# Side-chain variants of a nanobody against a DUF4440 protein

The starting design was a nanobody (VHH) modelled against a DUF4440 domain-containing protein from Bacteroidota, with its CDR3 loop lying between the target's helices and strands. All structures were predicted, and every statement about binding rests on computed assessments of their interfaces, with nothing measured.

Target sequence: MITKNDILTLENQLYEAMKSSNLQILDKLLHNDLLFIVPSGETITKEMDLETYRNGNLKIVELIPTVEQLNIIDDLAVITLKMKLKGNYNSQPFEAQYRYIRFWKNFSDGIKVVGGSGISI

Starting nanobody: QVQLVESGGGVVQPGRSLRLSCAASGFTLSDVIAGWYRQAPGKQRELVASINPRDGSTNYADSVKGRFTISRDNSKNTMYLQMNSLKPEDTAVYYCAKMDLDATLFLYPYWGQGTQVTVSS

Backbone model:
Amino acid sequence: MITKNDILTLENQLYEAMKSSNLQILDKLLHNDLLFIVPSGETITKEMDLETYRNGNLKIVELIPTVEQLNIIDDLAVITLKMKLKGNYNSQPFEAQYRYIRFWKNFSDGIKVVGGSGISI
Amino acid sequence: QVQLVESGGGVVQPGRSLRLSCAASGFTLSDVIAGWYRQAPGKQRELVASINPRDGSTNYADSVKGRFTISRDNSKNTMYLQMNSLKPEDTAVYYCAKMDLDATLFLYPYWGQGTQVTVSS
């Protein structure tokens, strides 16, 4: 059975992997068939997600998450959070705040992100 | 359907001004990171100016600071680039672009078709 602490630990691992551009950890935590809807309304796949980190064009300078709600539903976890971000894309600074919903599911080889959505706030 | 349509390019003499427009449809421009890029013949595409989601804070390339101004009219879902004191080295195809975040904070650039700006005597 997955627990709320399991998910909070995985969230922190995800944030650290994002900040360090750790493709091996990101690949492990992201399910191959995940779908994510971005603030513009477009759908993003895992390979589209990893490509930005693989190319080295994104550098995250600041990532501050605030967990809102976390529910465990059998082998699925649903988390909402706010996130303040600062970074550089192609050496150009950006900053923004987002609100995310993210879904984690337990599989035989680990707990993985299977989907989510984000909006600008 | 996400679309970005640039207009306002042309041929002008050094020292003159142009105003580029980028009409966005299929998404809300203030929800994304938006910007203007340019590409001169034989060179890589480079950022000219960008505007952050929501608060509208701006960034500029050093080569255009004080001469170019990016702005966003949220009521028209349109972004502008006011280009003053144009120089021959500003000659390029100018692209408007948007960038989104996804499940792992990846930025995904989407480009317009571009508008030619030529500065020559």

Residues are numbered sequentially along each chain, without an antibody numbering scheme. In CDR3, T104 lay against target M18, D49 and Y53, while L105 reached hydrophobic target residues including L63 and M83. Binder D100 hydrogen-bonded to target S40 near E42, and binder D102 sat beside target D49. CDR1 touched target S40, F94 and S120, and CDR2 met the target around P93 to A96 and at its C-terminus. This design was the first incumbent, the running best against which a new variant was judged.

## 1. L101V and Y108R

The variant carrying L101V and Y108R, both in CDR3, scored above the starting design. Valine kept the contact that leucine had made with target Y98. Binder Y108 had only grazed target M48, whereas arginine formed a salt bridge with target E42, which lost its contact with binder V2. Pairing opposite charges was a plausible source of the gain, although neither mutation was tested alone. Both passed into the new incumbent.

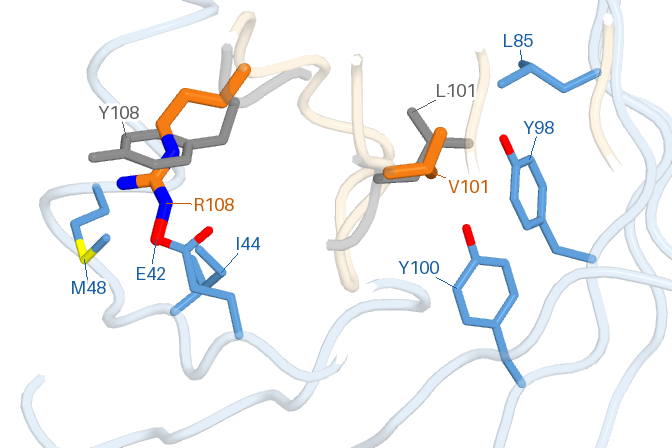
L101V and Y108R are shown with old side chains in gray, new ones in orange, and target residues including E42, M48 and Y98 in blue. Here and below, any dashes link polar atoms that lie close in one sampled model; only those that persist from model to model count as bonds in the text.

## 2. D102T and F106Q

With D102T and F106Q in CDR3, predicted affinity was much higher. Binder D102 had held a negative charge close to target D49. Threonine hydrogen-bonded to that aspartate instead and retained the backbone bond to target Y100. Binder F106 had also rested on D49, while glutamine lay along target T52, Y53 and L58 and bonded to the L58 backbone.

Relief of charge repulsion and better polar pairing probably outweighed the CDR2 contacts lost at target E95 and A96, but each mutation's share was unknown. This variant became the incumbent.

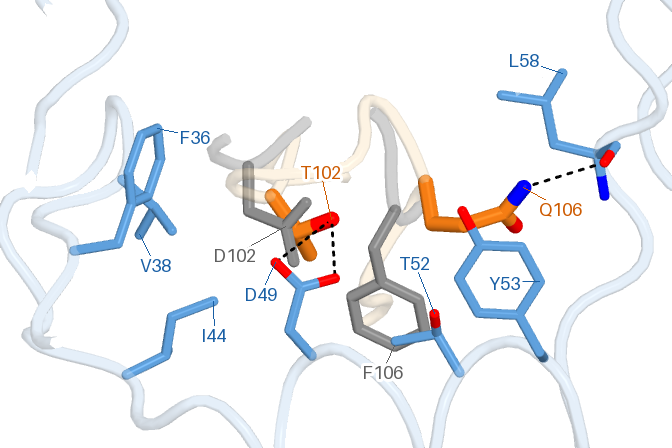
D102T and F106Q are shown among target I44, D49, T52, Y53 and L58.

## 3. D31I

The CDR1 mutation D31I left predicted affinity essentially unchanged. Aspartate and isoleucine both merely brushed target P39 and S120, so the hydrophobic side chain apparently found little surface to bury. The incumbent was retained.

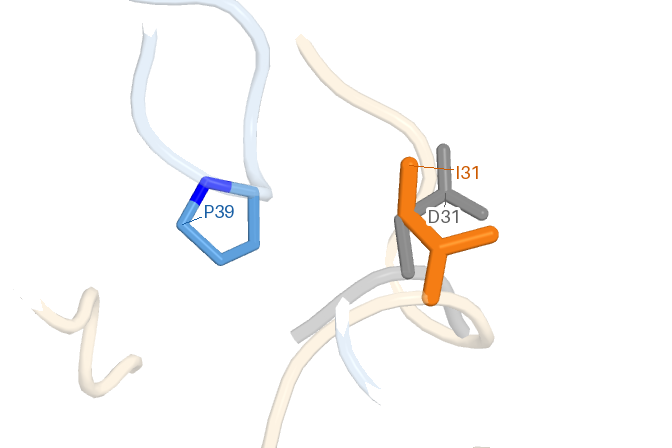
D31I is shown beside target P39.

## 4. F27N and R54K

Combining F27N in CDR1 with R54K in CDR2 gave lower predicted affinity. Asparagine kept the contact with target S40 and added a hydrogen bond to its backbone, and lysine touched target I121 as arginine had. Binder Y110 gained a bond to target E42, but binder K98 stopped packing against S40, P53 left target S120, and L47 lost its backbone bond to target Q92. These scattered losses may have outweighed the new bonds. Neither mutation was kept.

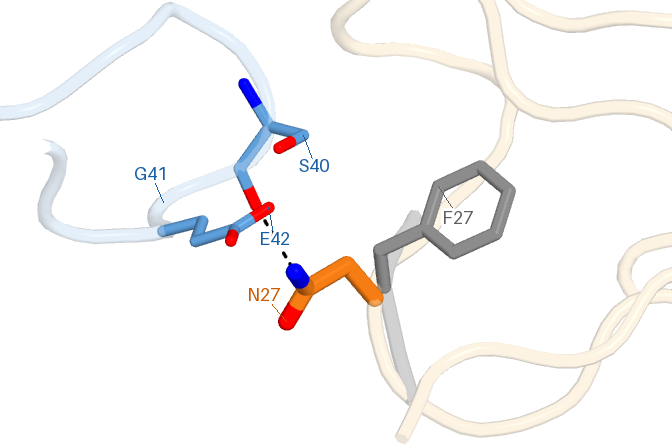
F27N is shown with target S40, G41 and E42.

## 5. F27Y and V32W

A variant with F27Y and V32W, both in CDR1, scored far below the incumbent. Binder F27 had rested against target S40, and V32 against target P39 and S40. Tyrosine made no stable contact, and tryptophan only skimmed the surface. Binder K98 also lost its packing against S40. The enlarged pair seemed to fit poorly beside this target loop and was discarded.

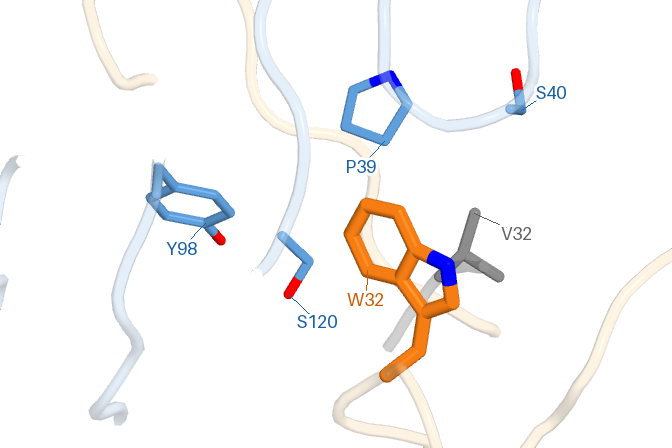
V32W is shown near target P39, S40, Y98 and S120.

## 6. T104N and L107I

After the CDR3 mutations T104N and L107I, predicted affinity was much lower. Binder T104 had bonded to target D49 and Y53 through both side chain and backbone; asparagine lost these bonds and lay against target M18 and F36. Binder L107 had nestled among target L58, Y89 and F94, while isoleucine hardly reached T52 and Y89.

Isoleucine branches closer to the backbone than leucine, so equal size need not mean equal fit. Either disruption could have explained the decline, and the incumbent stood.

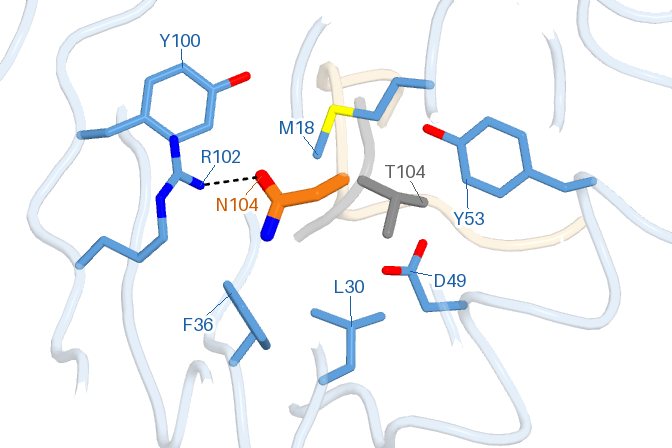
T104N is shown among target M18, F36, D49 and Y53.

## 7. V101F and T102I

Together, V101F and T102I in CDR3 scored well below the incumbent, a large drop. Phenylalanine kept target Y98 and reached F94, but gave up valine's contacts with target P39 and Y100. Isoleucine, which lacks threonine's hydroxyl, touched target V38 and lost the bonds to target D49 and Y100. The missing polar contacts, the added bulk or both may have been responsible. The pair was dropped.

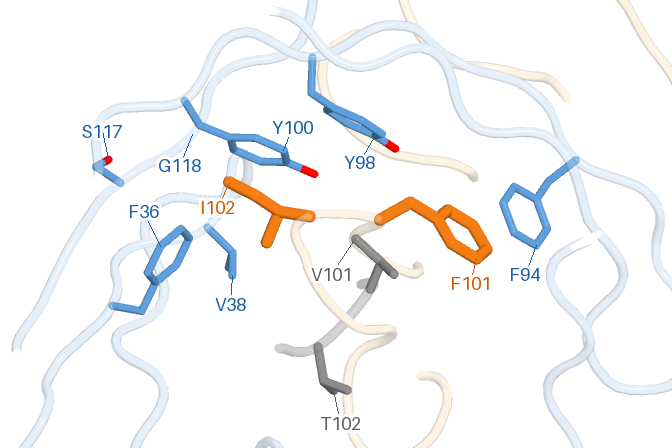
V101F and T102I are shown with the old binder overlaid on the new pose, near target V38, F94, Y98 and Y100.

## 8. A103L and L105G

The CDR3 pair A103L and L105G scored about level with the incumbent. Leucine at 103 extended alanine's contact with target F36 to target L34, R102 and V113. Glycine at 105 surrendered leucine's close packing against target M18, L63, M83 and Y100. Burial gained at one site may have offset burial lost at the other, so the tie did not show that either mutation was neutral alone. Neither was carried forward.

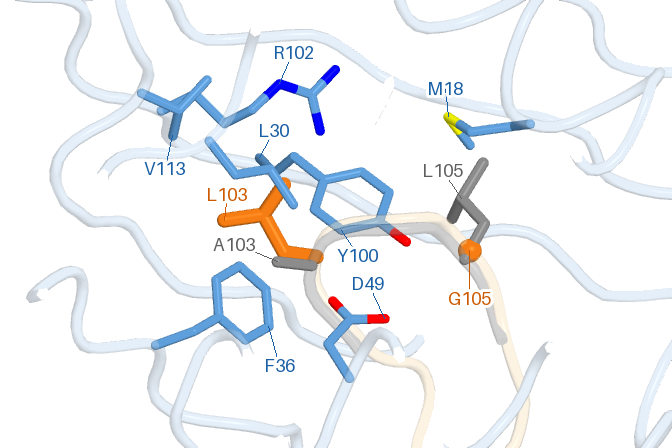
A103L and L105G are shown with target M18, F36, Y100, R102 and V113.

## 9. D31L

With D31L in CDR1, predicted affinity was about the same. Like aspartate and isoleucine before it, leucine made only glancing contact with target P39 and S120. This supported the view that the side chain contributed little, and the incumbent remained.

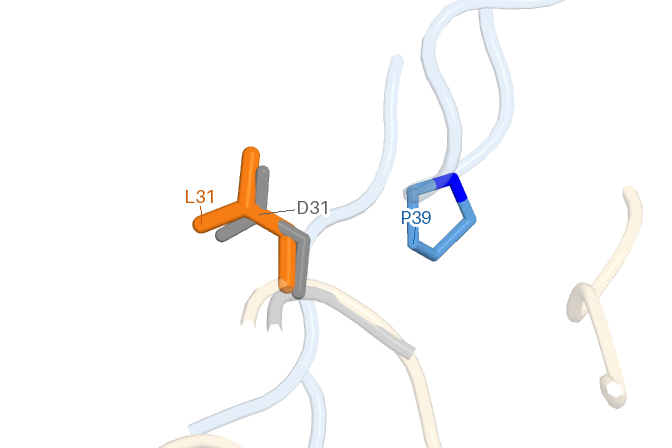
D31L is shown next to target P39.

## 10. F27T and T104F

Pairing F27T in CDR1 with T104F in CDR3 made predicted affinity far lower. Threonine at 27 scarcely reached target S40, and binder K98 again lost its packing there. Phenylalanine at 104 met target L14, M18, L30 and L34 and preserved the backbone bonds to target D49 and Y53, though not the side-chain bonds. The ring may have been too large, or the loosening around S40 may have dominated. Both mutations were rejected.

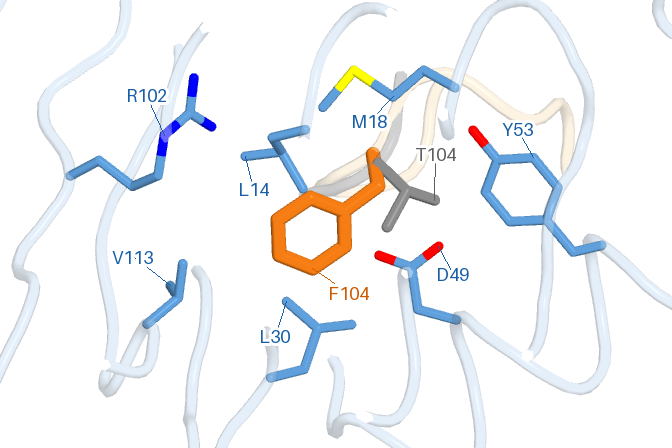
T104F is shown among target L14, M18, L30, D49 and Y53.

## 11. T104I

On its own, T104I in CDR3 scored roughly even with the incumbent. Isoleucine lost the hydroxyl's bonds to target D49 and Y53 and the backbone bond to Y53, but kept the backbone bond to D49 and added contacts with target L26 and L30. Binder Y37, in the framework, also gained bonds to target Y89 and N90. The new contacts plausibly compensated, suggesting that a hydroxyl was not essential here. The incumbent kept its threonine.

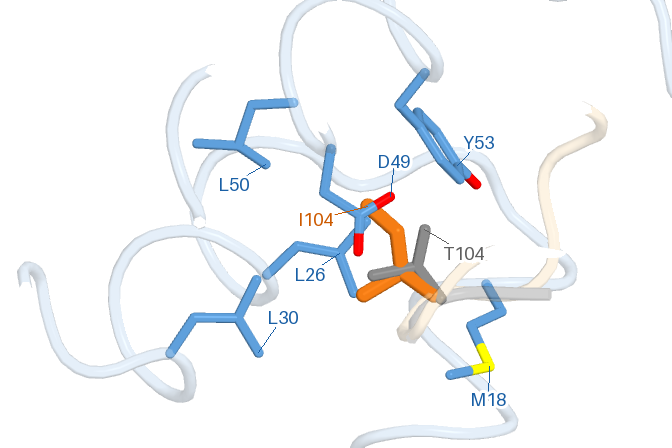
T104I is shown with target M18, L26, L30, D49 and Y53.

## 12. R54N and Q106G

The variant with R54N in CDR2 and Q106G in CDR3 scored below the incumbent. Asparagine stayed against target I121 and added bonds to the backbone of target S120 and I121. Glycine lost glutamine's close fit along target T52, Y53 and L58 and its bond to L58, while binder T104 lost its side-chain bond to Y53. Removing glutamine offered the simpler explanation, although a cost from R54N could not be excluded. Neither was retained.

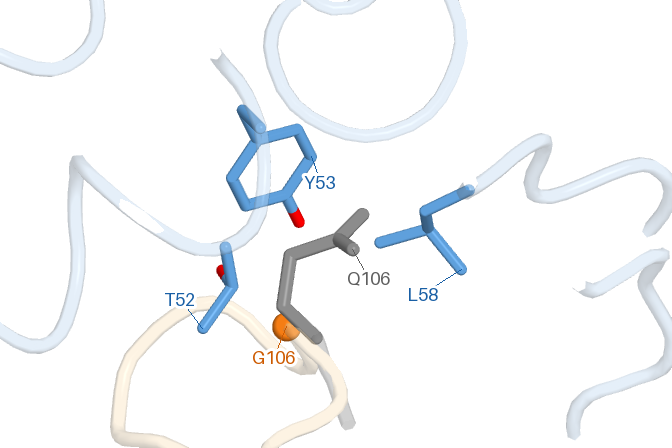
Q106G is shown beside target T52, Y53 and L58.

## 13. D100W and L107V

When D100W and L107V were introduced into CDR3, predicted affinity was much lower. Binder D100 had bonded to the backbone and side chain of target S40, and L107 had contacted target L58, Y89 and F94. The variant could not be placed reliably on the target, so its contacts offered no explanation. In general terms, tryptophan cannot reproduce a carboxylate's bonds, and valine has less reach than leucine. The incumbent was unchanged.

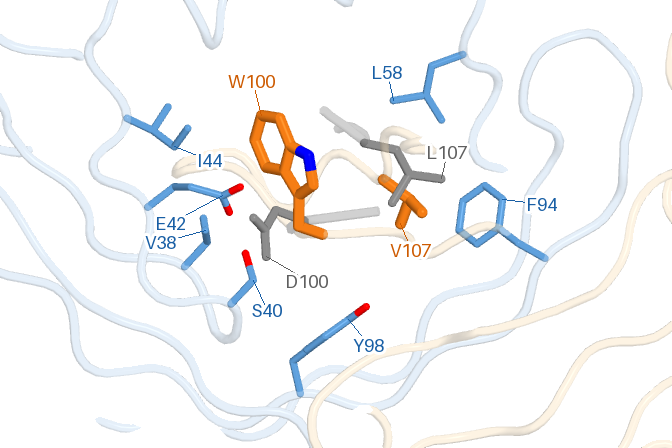
D100W and L107V are shown with target V38, S40, L58 and F94.

## 14. D100S and R108N

The CDR3 combination of D100S and R108N scored far below the incumbent. It removed the binder aspartate that had bonded to target S40 and the arginine that had paired with target E42. The predicted pose was too uncertain to show what replaced these contacts. Any benefit from removing a negative charge near E42 was evidently insufficient, and the pair was set aside.

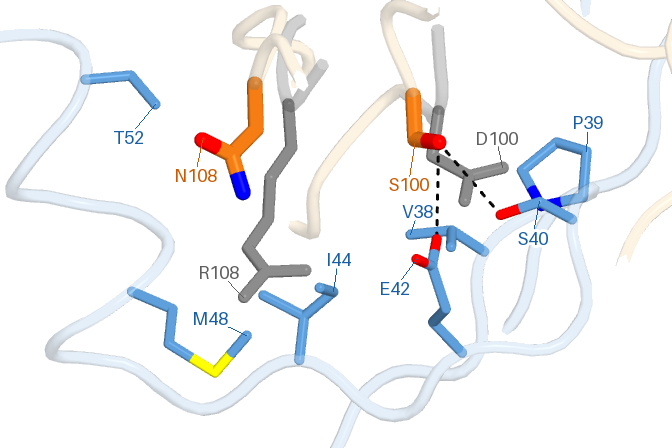
D100S and R108N are shown near target S40, E42, I44 and T52.

## 15. R54Y and L105V

For R54Y in CDR2 with L105V in CDR3, predicted affinity was sharply lower. Tyrosine preserved the contact with target I121. Valine kept target M18 and M83 and touched L85, but no longer reached target L63 or Y100, and binder L107 lost target L58. Poorer hydrophobic packing may have contributed. However, glycine at 105 had been tolerated alongside A103L, so the contacts did not fully explain the size of the loss. The incumbent stayed.

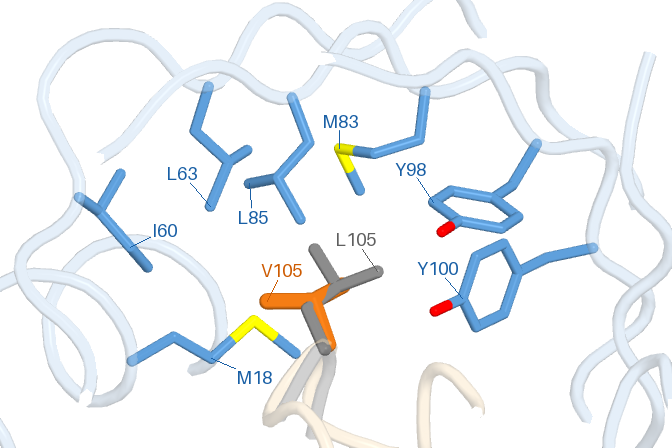
L105V is shown among target M18, L63, M83, L85 and Y100.

## 16. I33L

The single CDR1 mutation I33L scored above the incumbent. Isoleucine had contacted target F94, whereas leucine lay against both Y89 and F94. In the binder framework, Y37 gained hydrogen bonds to target Y89 and N90, and L47 met N90, although some contacts with target P39, S120 and I44 disappeared.

Leucine's shape probably suited the aromatic pair better. The Y37 bonds alone were a weaker explanation, since they had also appeared with T104I without a net gain. This variant became the incumbent.

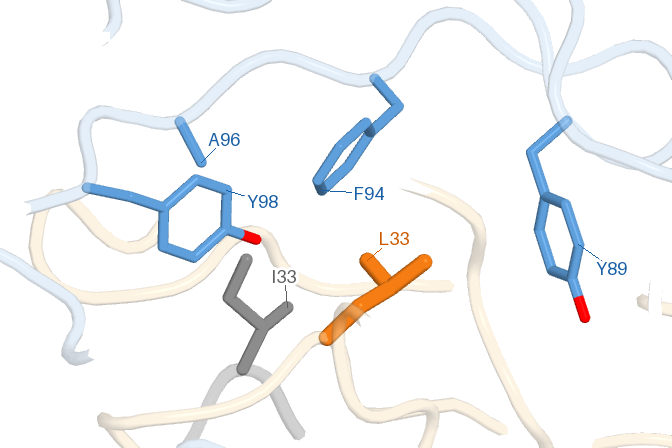
I33L is shown with target Y89, F94, A96 and Y98.

## The final design and what the target favored

The best design carried I33L, L101V, D102T, F106Q and Y108R. Its predicted affinity was much higher than that of the starting design, and its interface was modelled with confidence.

Final nanobody: QVQLVESGGGVVQPGRSLRLSCAASGFTLSDVLAGWYRQAPGKQRELVASINPRDGSTNYADSVKGRFTISRDNSKNTMYLQMNSLKPEDTAVYYCAKMDVTATLQLRPYWGQGTQVTVSS

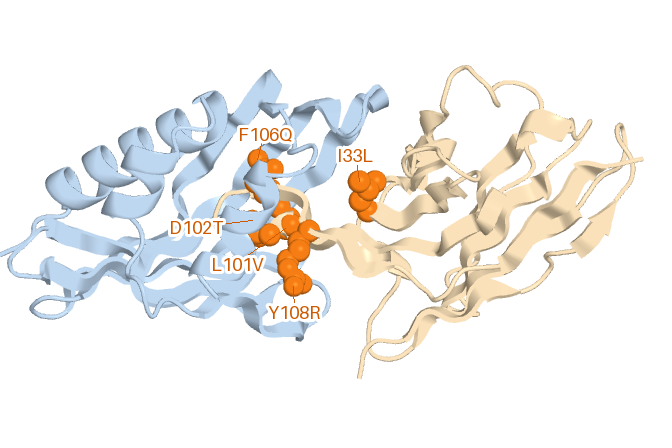
The final complex is shown with the target in pale blue, the binder in pale orange, and side chains that differ from the start as orange spheres.

The predictions favored an interface carried by CDR3, with polar groups matched to their partners. Binder D100 bonded to target S40, a small neutral hydrogen-bond donor at 102 faced target D49, and glutamine at 106 reached the target L58 backbone. A positive charge near target E42 also appeared useful: binder R108 supplied that salt bridge in earlier incumbents, and K98 did so in the final model.

Hydrophobic sites were best served by medium-sized aliphatic residues: leucines at binder 33 and 107 against target Y89 and F94, leucine at 105 against target M18, L63 and M83, and valine at 101 against target Y98. Binder position 104 accepted threonine or isoleucine, and position 31 was indifferent to the residues tried.

The predictions argued against placing an acid beside target D49, putting large aromatics at binder 32, 100, 101 or 104, and replacing binder F27, R54, D100 or L107. These cautions came from paired mutations, so each was less certain than the single-mutation results at 31, 33 and 104.